The target is a DUF4304 domain-containing protein from Actinomycetes, possibly just one domain of it. Its binding site combines helical surfaces with an exposed stretch of backbone and nearby loops.

Target sequence: MTRRAPWRAPAWFARPAPRILFLRRLADCGIQIREVRVPFRRYRGGFAFAIRLDVADLPVQTITIVFSLACPESPHVYTDGPSDSPHRYSDGALCMWYPADPGERRWNRSDGAPALLGHIVAHLLREEWWRRTGEWPGCEVIHA

Starting 64-residue minibinder: MDLILIDTNSEVRINGKKYYPLVFFDPDDGKIYVFFSNLKKSPASAKKAAKSKKGGKTFSDLLK

The predicted pose of the binder on its target:
């Protein structure tokens, strides 16, 4: 039996309707999405889905997005594309924002699934820029 | 078919300049296209740019 703190509200994705509505925002754009198993045991009970991402100027890759019970409002995002990057966590997840960043620089669940995809695409393009030039876009000069 | 606007709320900095990616999905070929605008666009302006694929510089344009 998995023990949960009794005062904790269920994750937003615990019920089917909120999961379906979240994904529908992308499906309405015509983007193919499939719900998948979480990629690691530590995410058991989480909500994960995959997108085949074909962005001009990038290799085609599969993106896996995971909402965990531990971090239900902030997803972990994985790719099977190129792995060389200065802004990934040790397990390979994209490091697209820091928790202390201002809200407008982070993705919030109320922003919706299309906005999340926008963050992912931007991060992958920053990584590709870095692979080709050696410079990270946006790493240095917020005030210049 | 017209390109479908996915998102305009991310920003990137390239060579000290701020760009606002316009992220579009093309349902005809299943690809995502990104144009880097130097101006933040309203959703209406971004949707108009989708029709022409002329919302800004491409990734390849910026590499030059």
């Amino acid at each position: 039996m998995t023990r949960r703190a009794p005062w904790r509200a269920p994750a937003w994705f615990a019920r089917p309707a909120p999961r379906i509505l979240f994904l529908r925002r992308l499906a309405d754009c015509g983007i193919q999405i499939r719900e998948v198993r979480v990629p690691f045991r530590r995410y058991r009970g989480g909500f994960a889905f995959a997108i085949r991402l074909d962005v001009a100027d990038l290799p085609v890759q599969t993106i896996t997005i995971v909402f965990s019970l531990a971090c239900p409002e902030s997803p972990h995002v994985y790719t099977d594309g190129p792995s060389d990057s200065p802004h990934r966590y040790s397990d390979g997840a994209l490091c697209m924002w820091y928790p202390a960043d201002p809200g407008e620089r982070r993705w919030n669940r109320s922003d919706g699934a299309p906005a999340l995809l926008g963050h992912i695409v931007a991060h992958l393009l920053r990584e590709e820029w870095w692979r080709r030039t050696g410079e990270w876009p946006g790493c240095e000069v917020i005030h210049a | 078919m017209d390109l479908i606007l996915i998102d305009t709320n991310s920003e990137v900095r390239i060579n000290g300049k701020k760009y606002y990616p316009l992220v579009f999905f093309d349902p005809d070929d299943g690809k995502i296209y990104v144009f880097f605008s130097n101006l933040k666009k309203s959703p209406a302006s971004a949707k108009k740019a989708a029709k022409s694929k002329k919302g800004g510089k491409t990734f390849s344009d910026l590499l030059k």

Every structure and every shift in binding here comes from computation, not experiment. Each mutant carries replacements in the binder and is compared with the incumbent, the best design so far.

Q: Binder Phe25 rests on target Cys29, Gly30 and Ile31, and Phe59 on target Asp57, Leu125, Glu128, Trp129 and Arg132. What does Phe25→Leu/Phe59→Tyr do?

A: Predicted binding is much weaker. Leu25 loses Gly30, while Tyr59 loses Arg132 but hydrogen-bonds to the backbone of Glu128 and Trp129. The new bonds may not repay the lost packing.

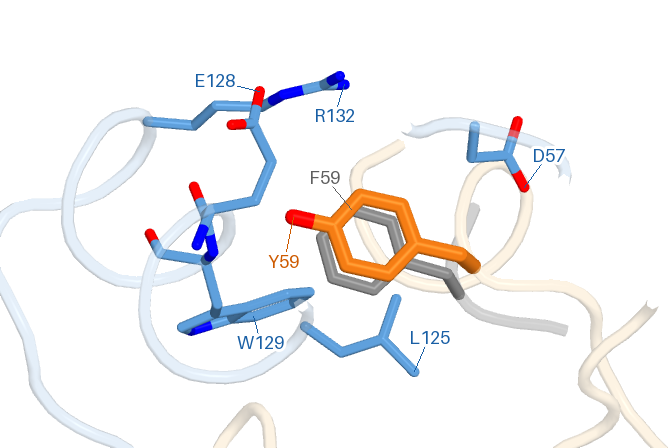
Phe59→Tyr beside target Leu125, Glu128 and Trp129, with the old side chain gray, the new one orange and target residues blue. Only one of the repeated predictions is pictured each time, with dashes for its possible hydrogen bonds; some don't hold up in repeat predictions, and the text doesn't count them.

Q: Asn9 grazes target Ala115 and His119, and Lys31 lies against target Asp54. How does Asn9→Arg/Lys31→Ser fare?

A: It ranks far lower, and no reliable binding arrangement emerges. Removing a positive charge beside Asp54 is one possible cause.

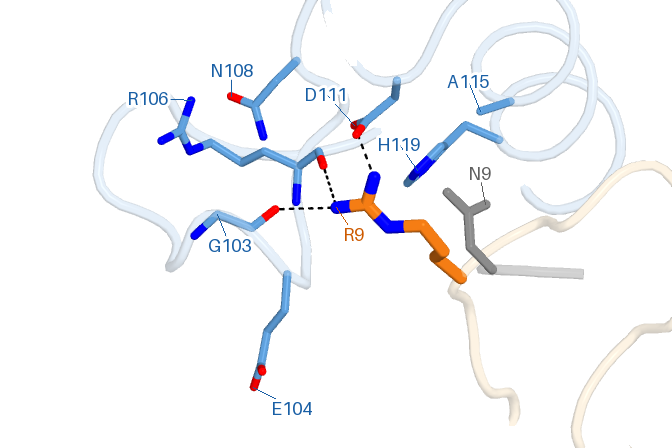
Asn9→Arg near target Ala115 and His119.

Q: Ile32 pairs its backbone with target Asp54 and Ala56 and touches Val55. What follows from Ile32→Val?

A: The mutant is expected to be a weaker binder. Valine, one carbon smaller, keeps these contacts and adds target Val121, while binder Ile6 loses target Cys29. The contacts offer no clear explanation.

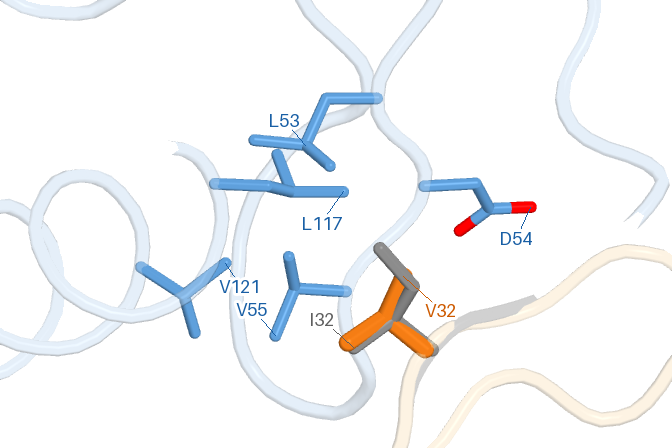
Ile32→Val with target Asp54, Val55 and Val121.

Q: Glu11 hydrogen-bonds through backbone to target Arg126, and Leu39 has no stable target partner. What about Glu11→Gln/Leu39→Glu?

A: Predicted binding is stronger, making this the incumbent. Gln11 keeps the bond and Glu39 also lacks a partner, so the contacts neither explain the gain nor show which replacement supplies it.

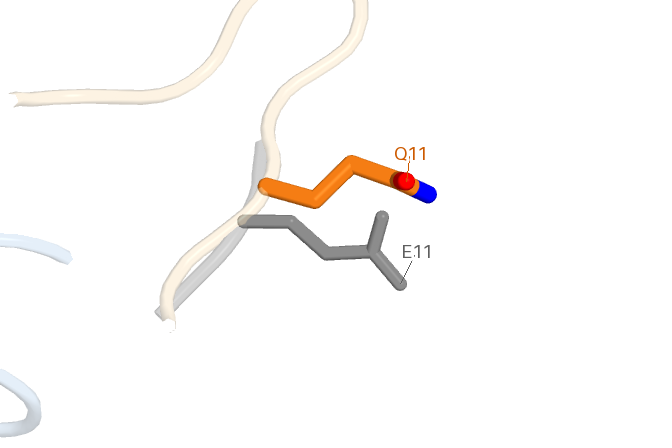
Glu11→Gln, with no target residue near enough to draw.

Q: Lys31 now forms a salt bridge with target Asp54, and Leu63 meets target Trp129 and Arg132. What comes of Lys31→Glu/Leu63→Phe?

A: It ranks far lower, and its placement on the target is uncertain. Glutamate would be expected to repel Asp54, though the bulkier Phe63 could also contribute.

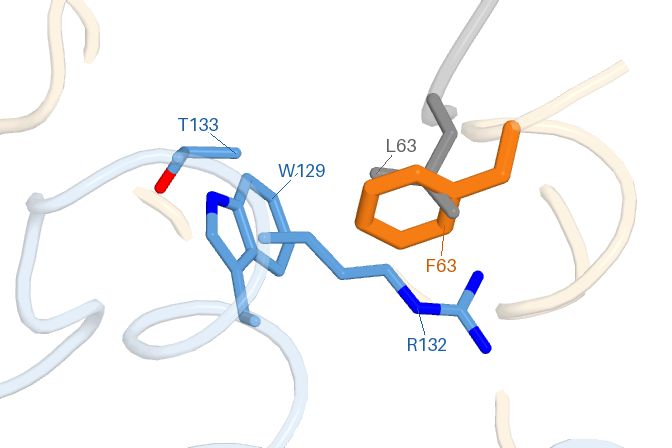
Leu63→Phe near target Trp129, Arg132 and Thr133.

Q: In this incumbent, Ile32 touches target Val121 as well as Val55. How does Ile32→Val do here?

A: Predicted binding is weaker. The backbone pairing survives, but Val121 slips out of contact. Since valine gained that contact earlier and also ranked lower, its loss is a doubtful explanation.

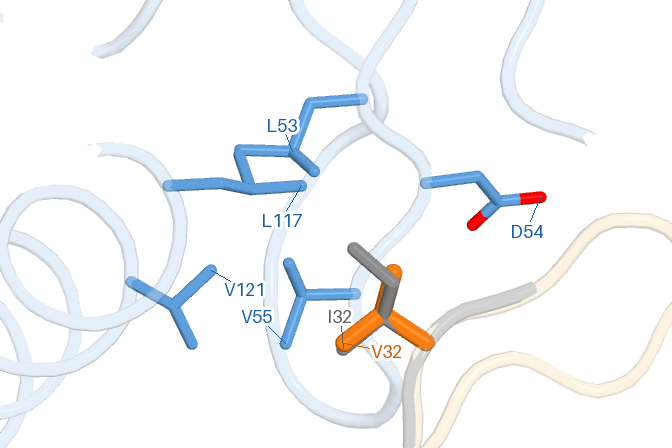
Ile32→Val beside target Val55, Leu117 and Val121.

Q: Arg13 skims target Pro137 and Gly138, while Ile32 sits against target Val55 and Val121. What happens with Arg13→Leu/Ile32→Arg?

A: A much weaker binder is expected. Leu13 remains peripheral. Arg32 reaches target Ile31 and bonds to the Cys29 backbone, but binder residues 4, 6 and 7 each lose a contact. The long, charged side chain may disturb this greasy corner.

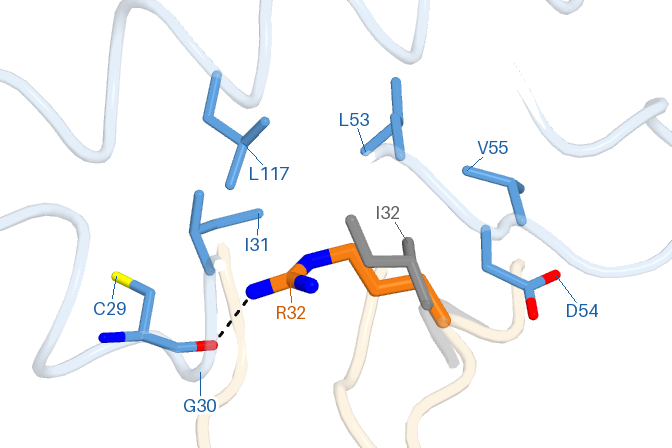
Ile32→Arg among target Cys29, Ile31 and Val55.

Q: Gln11 has its backbone bond to target Arg126, and Phe59 spans the patch around target Trp129. Where does Gln11→Arg/Phe59→Tyr rank?

A: It ranks far lower. Arg11 loses the bond, perhaps repelled by Arg126. Tyr59 bonds to the Trp129 backbone but leaves Glu128, and binder Ser60 loses its hydrogen bond to target Asp57. Either replacement could be responsible.

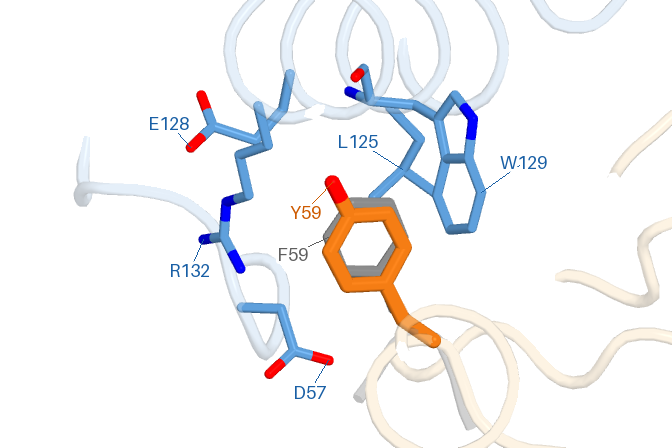
Phe59→Tyr with target Asp57, Glu128 and Trp129.

Q: Ile6 nestles against target Cys29, Pro114 and Leu117, and Phe59 against target Leu125, Trp129 and their neighbors. What does Ile6→Thr/Phe59→Leu bring?

A: Predicted binding is much weaker. The smaller, polar Thr6 holds no lasting contact, and Leu59 loses Leu125 and Arg132. Thinner hydrophobic packing at both patches is the likely cost.

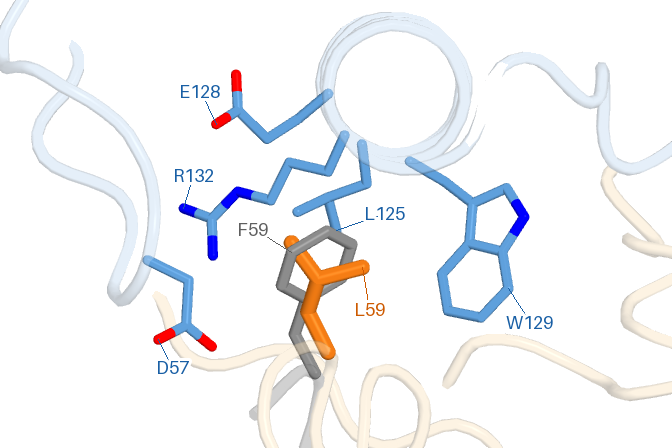
Phe59→Leu near target Leu125, Trp129 and Arg132.

Q: Val12 leans on target Arg126. What is the effect of Val12→Met?

A: This mutant is expected to be a stronger binder and becomes the incumbent. Met12 keeps Arg126 and adds target Leu125 and Pro137. Its longer, flexible side chain probably covers nonpolar surface that valine cannot reach.

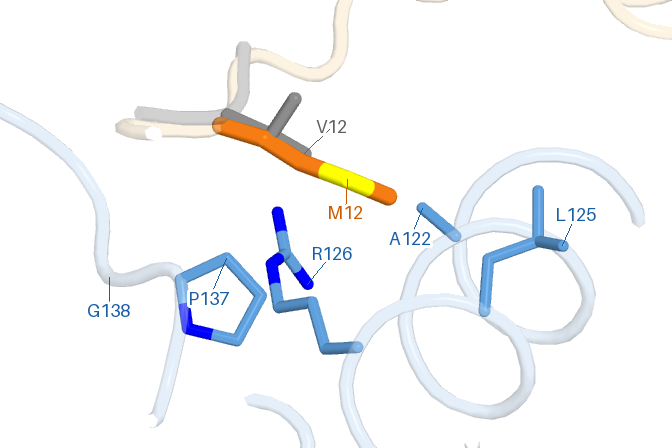
Val12→Met with target Leu125, Arg126 and Pro137.

Q: Tyr33 touches target Ala56, and Leu62 touches target Trp129. How does Tyr33→Trp/Leu62→Tyr compare?

A: It ranks lower. Neither larger side chain finds an extra partner. Binder Ile32 gains target Leu53, but Phe25 and Lys31 lose packing against target Cys29 and Asp54, respectively. The added bulk may shift the fit.

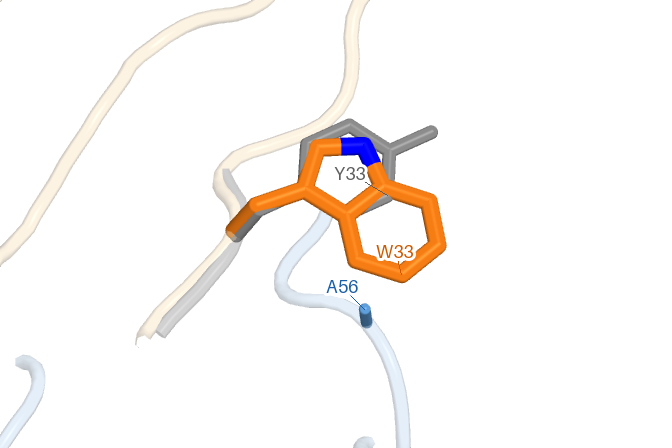
Tyr33→Trp beside target Ala56.

Q: Val34 contacts target Leu125, as does Phe59, which also covers target Asp57, Glu128 and Trp129. What results from Val34→Leu/Phe59→Pro?

A: Predicted binding is far weaker. Leu34 switches to target Val121, and Pro59 retains only Leu125. Proline lacks the broad aromatic face and may also distort the binder's helix.

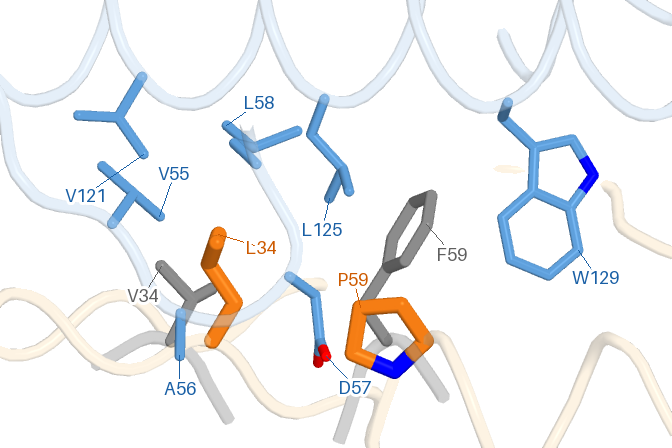
Val34→Leu/Phe59→Pro near target Val121, Leu125 and Trp129.

Q: Ile32 now meets target Val55, Leu117 and Val121, and Tyr33 meets target Ala56. What about Ile32→Val/Tyr33→Lys?

A: It ranks higher and takes over as incumbent. Val32 keeps the backbone pairing but packs only against Val55, and Lys33 stays on Ala56, so the contacts do not explain the gain. Valine alone ranked lower twice, hinting that lysine helps, perhaps through nearby target Asp54 and Asp57. Lys33 is never tested alone, however.

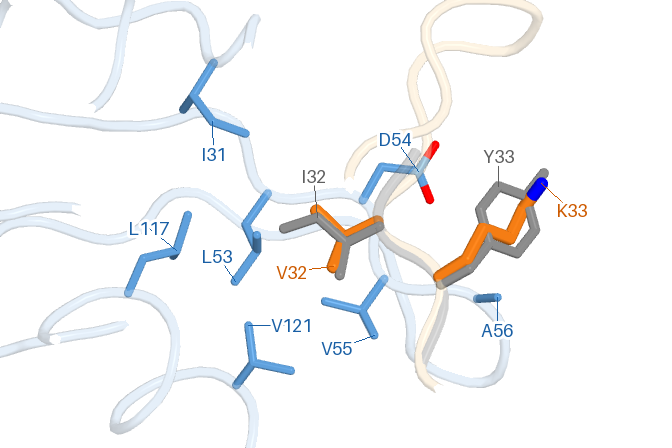
Ile32→Val/Tyr33→Lys with target Asp54, Val55 and Ala56.

Q: Asn15 only brushes target Trp129. What does Asn15→Arg do?

A: Predicted binding is about the same, and the incumbent stays. Arg15 lies against Trp129, as arginine often does with aromatic rings, but ordering a flexible side chain may offset the benefit.

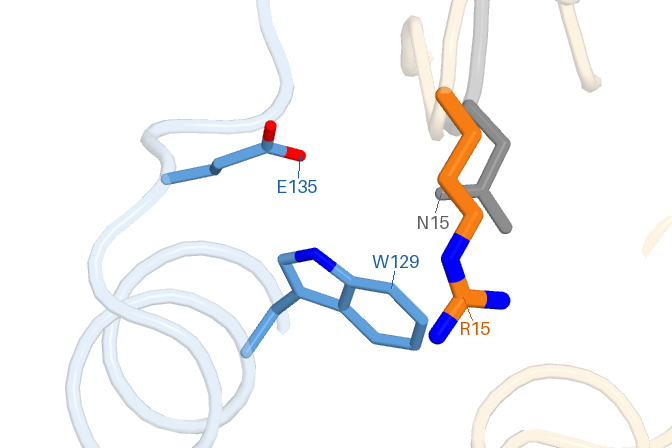
Asn15→Arg near target Trp129 and Glu135.

Q: Ser10 lightly touches target Gly118, His119 and Ala122, while Val23 rests on target Val121. How does Ser10→Val/Val23→Ile fare?

A: It is expected to be a weaker binder. Val10 settles on His119 and Ala122, and Ile23 adds Gly118, which binder Asp7 loses. The extra contacts do not account for the drop, though valine may suit the binder's loop poorly.

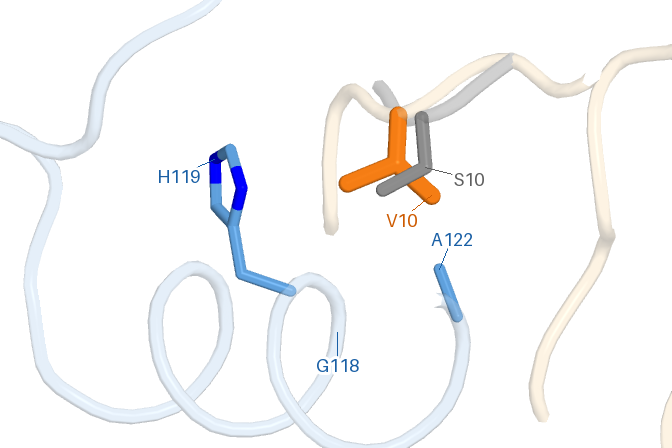
Ser10→Val with target Gly118, His119 and Ala122.

Q: Val32 sits on target Val55, and Leu62 on target Trp129. What follows from Val32→Arg/Leu62→Ile?

A: The mutant ranks lower. Ile62 keeps Trp129. Arg32 bonds to the backbone of target Cys29 and Gly30 and adds Ile31 and Leu53, but binder Ile4 loses Cys29 and Phe25 loses Ile31. Arginine again seems to displace its neighbors.

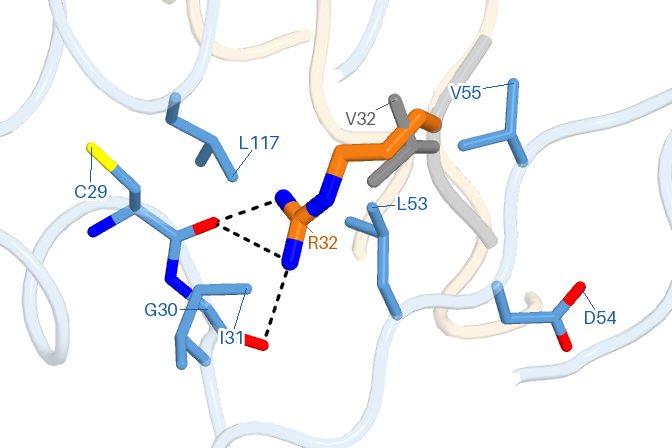
Val32→Arg among target Cys29, Gly30, Ile31 and Leu53.

Q: Phe25 covers target Gly30 and Ile31, and Val34 touches target Leu125. What happens with Phe25→Val/Val34→Ile?

A: Predicted binding is much weaker. Ile34 adds target Val55 and Val121, but Val25 touches only target Cys29, and binder Ile6 loses Cys29 and Leu117. Removing the ring may loosen this cluster, although neither replacement is isolated.

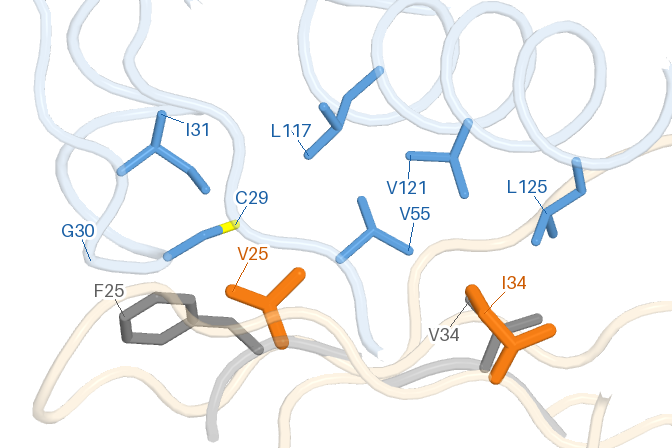
Phe25→Val/Val34→Ile near target Cys29, Ile31, Val55 and Leu125.

Q: Lys31 makes a salt bridge with target Asp54. How does Lys31→Arg compare?

A: It ranks about level, so the incumbent remains. Arg31 preserves the bridge and adds packing on Asp54 and Ala56, suggesting that positive charge matters more here than shape.

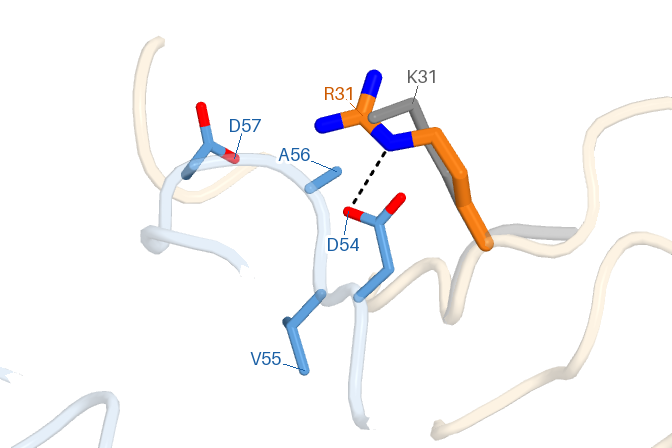
Lys31→Arg beside target Asp54 and Ala56.

The best design overall carries Glu11→Gln/Val12→Met/Ile32→Val/Tyr33→Lys/Leu39→Glu. It ranks far higher than the start, and its interface is predicted with confidence.

Final sequence: MDLILIDTNSQMRINGKKYYPLVFFDPDDGKVKVFFSNEKKSPASAKKAAKSKKGGKTFSDLLK

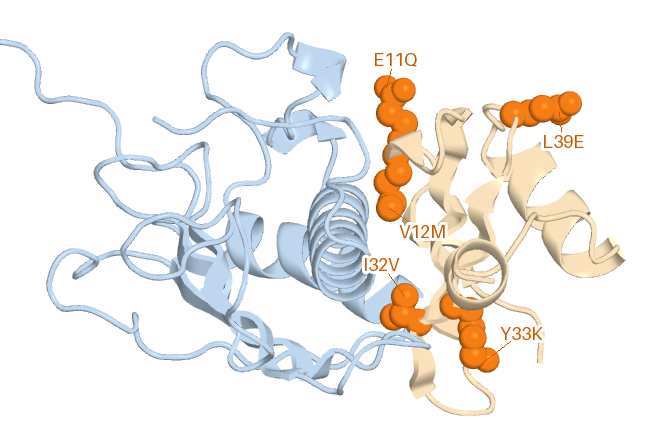
The final complex, with the target pale blue, the binder pale orange and side chains that differ from the start as orange spheres.

The predictions favor a binder that pairs a strand with the target's backbone and packs hydrophobic groups on either side. Binder position 32 supplies the pairing to target Asp54 and Ala56, with isoleucine preferred in direct comparisons and valine accepted alongside Lys33. Lysine or arginine at 31 complements target Asp54.

On one side, binder Ile4, Ile6 and Phe25 cover the patch around target Cys29, Ile31 and Leu117. On the other, binder Phe59, Ile14, Leu62 and Leu63 gather around target Trp129, while Val34 meets Leu125 and Ser60 hydrogen-bonds to Asp57. The clearest single gain comes from methionine at binder position 12, reaching target Leu125 and Pro137 between the backbone bonds of binder residues 11 and 13.

The predictions disfavor losing the charge at binder position 31, putting arginine at 32, shrinking Ile6 or Phe25, replacing Phe59, and enlarging 33 and 62 together. These warnings all come from paired replacements, so individual blame remains uncertain. Extra contacts alone do not ensure stronger predicted binding, especially when established ones give way.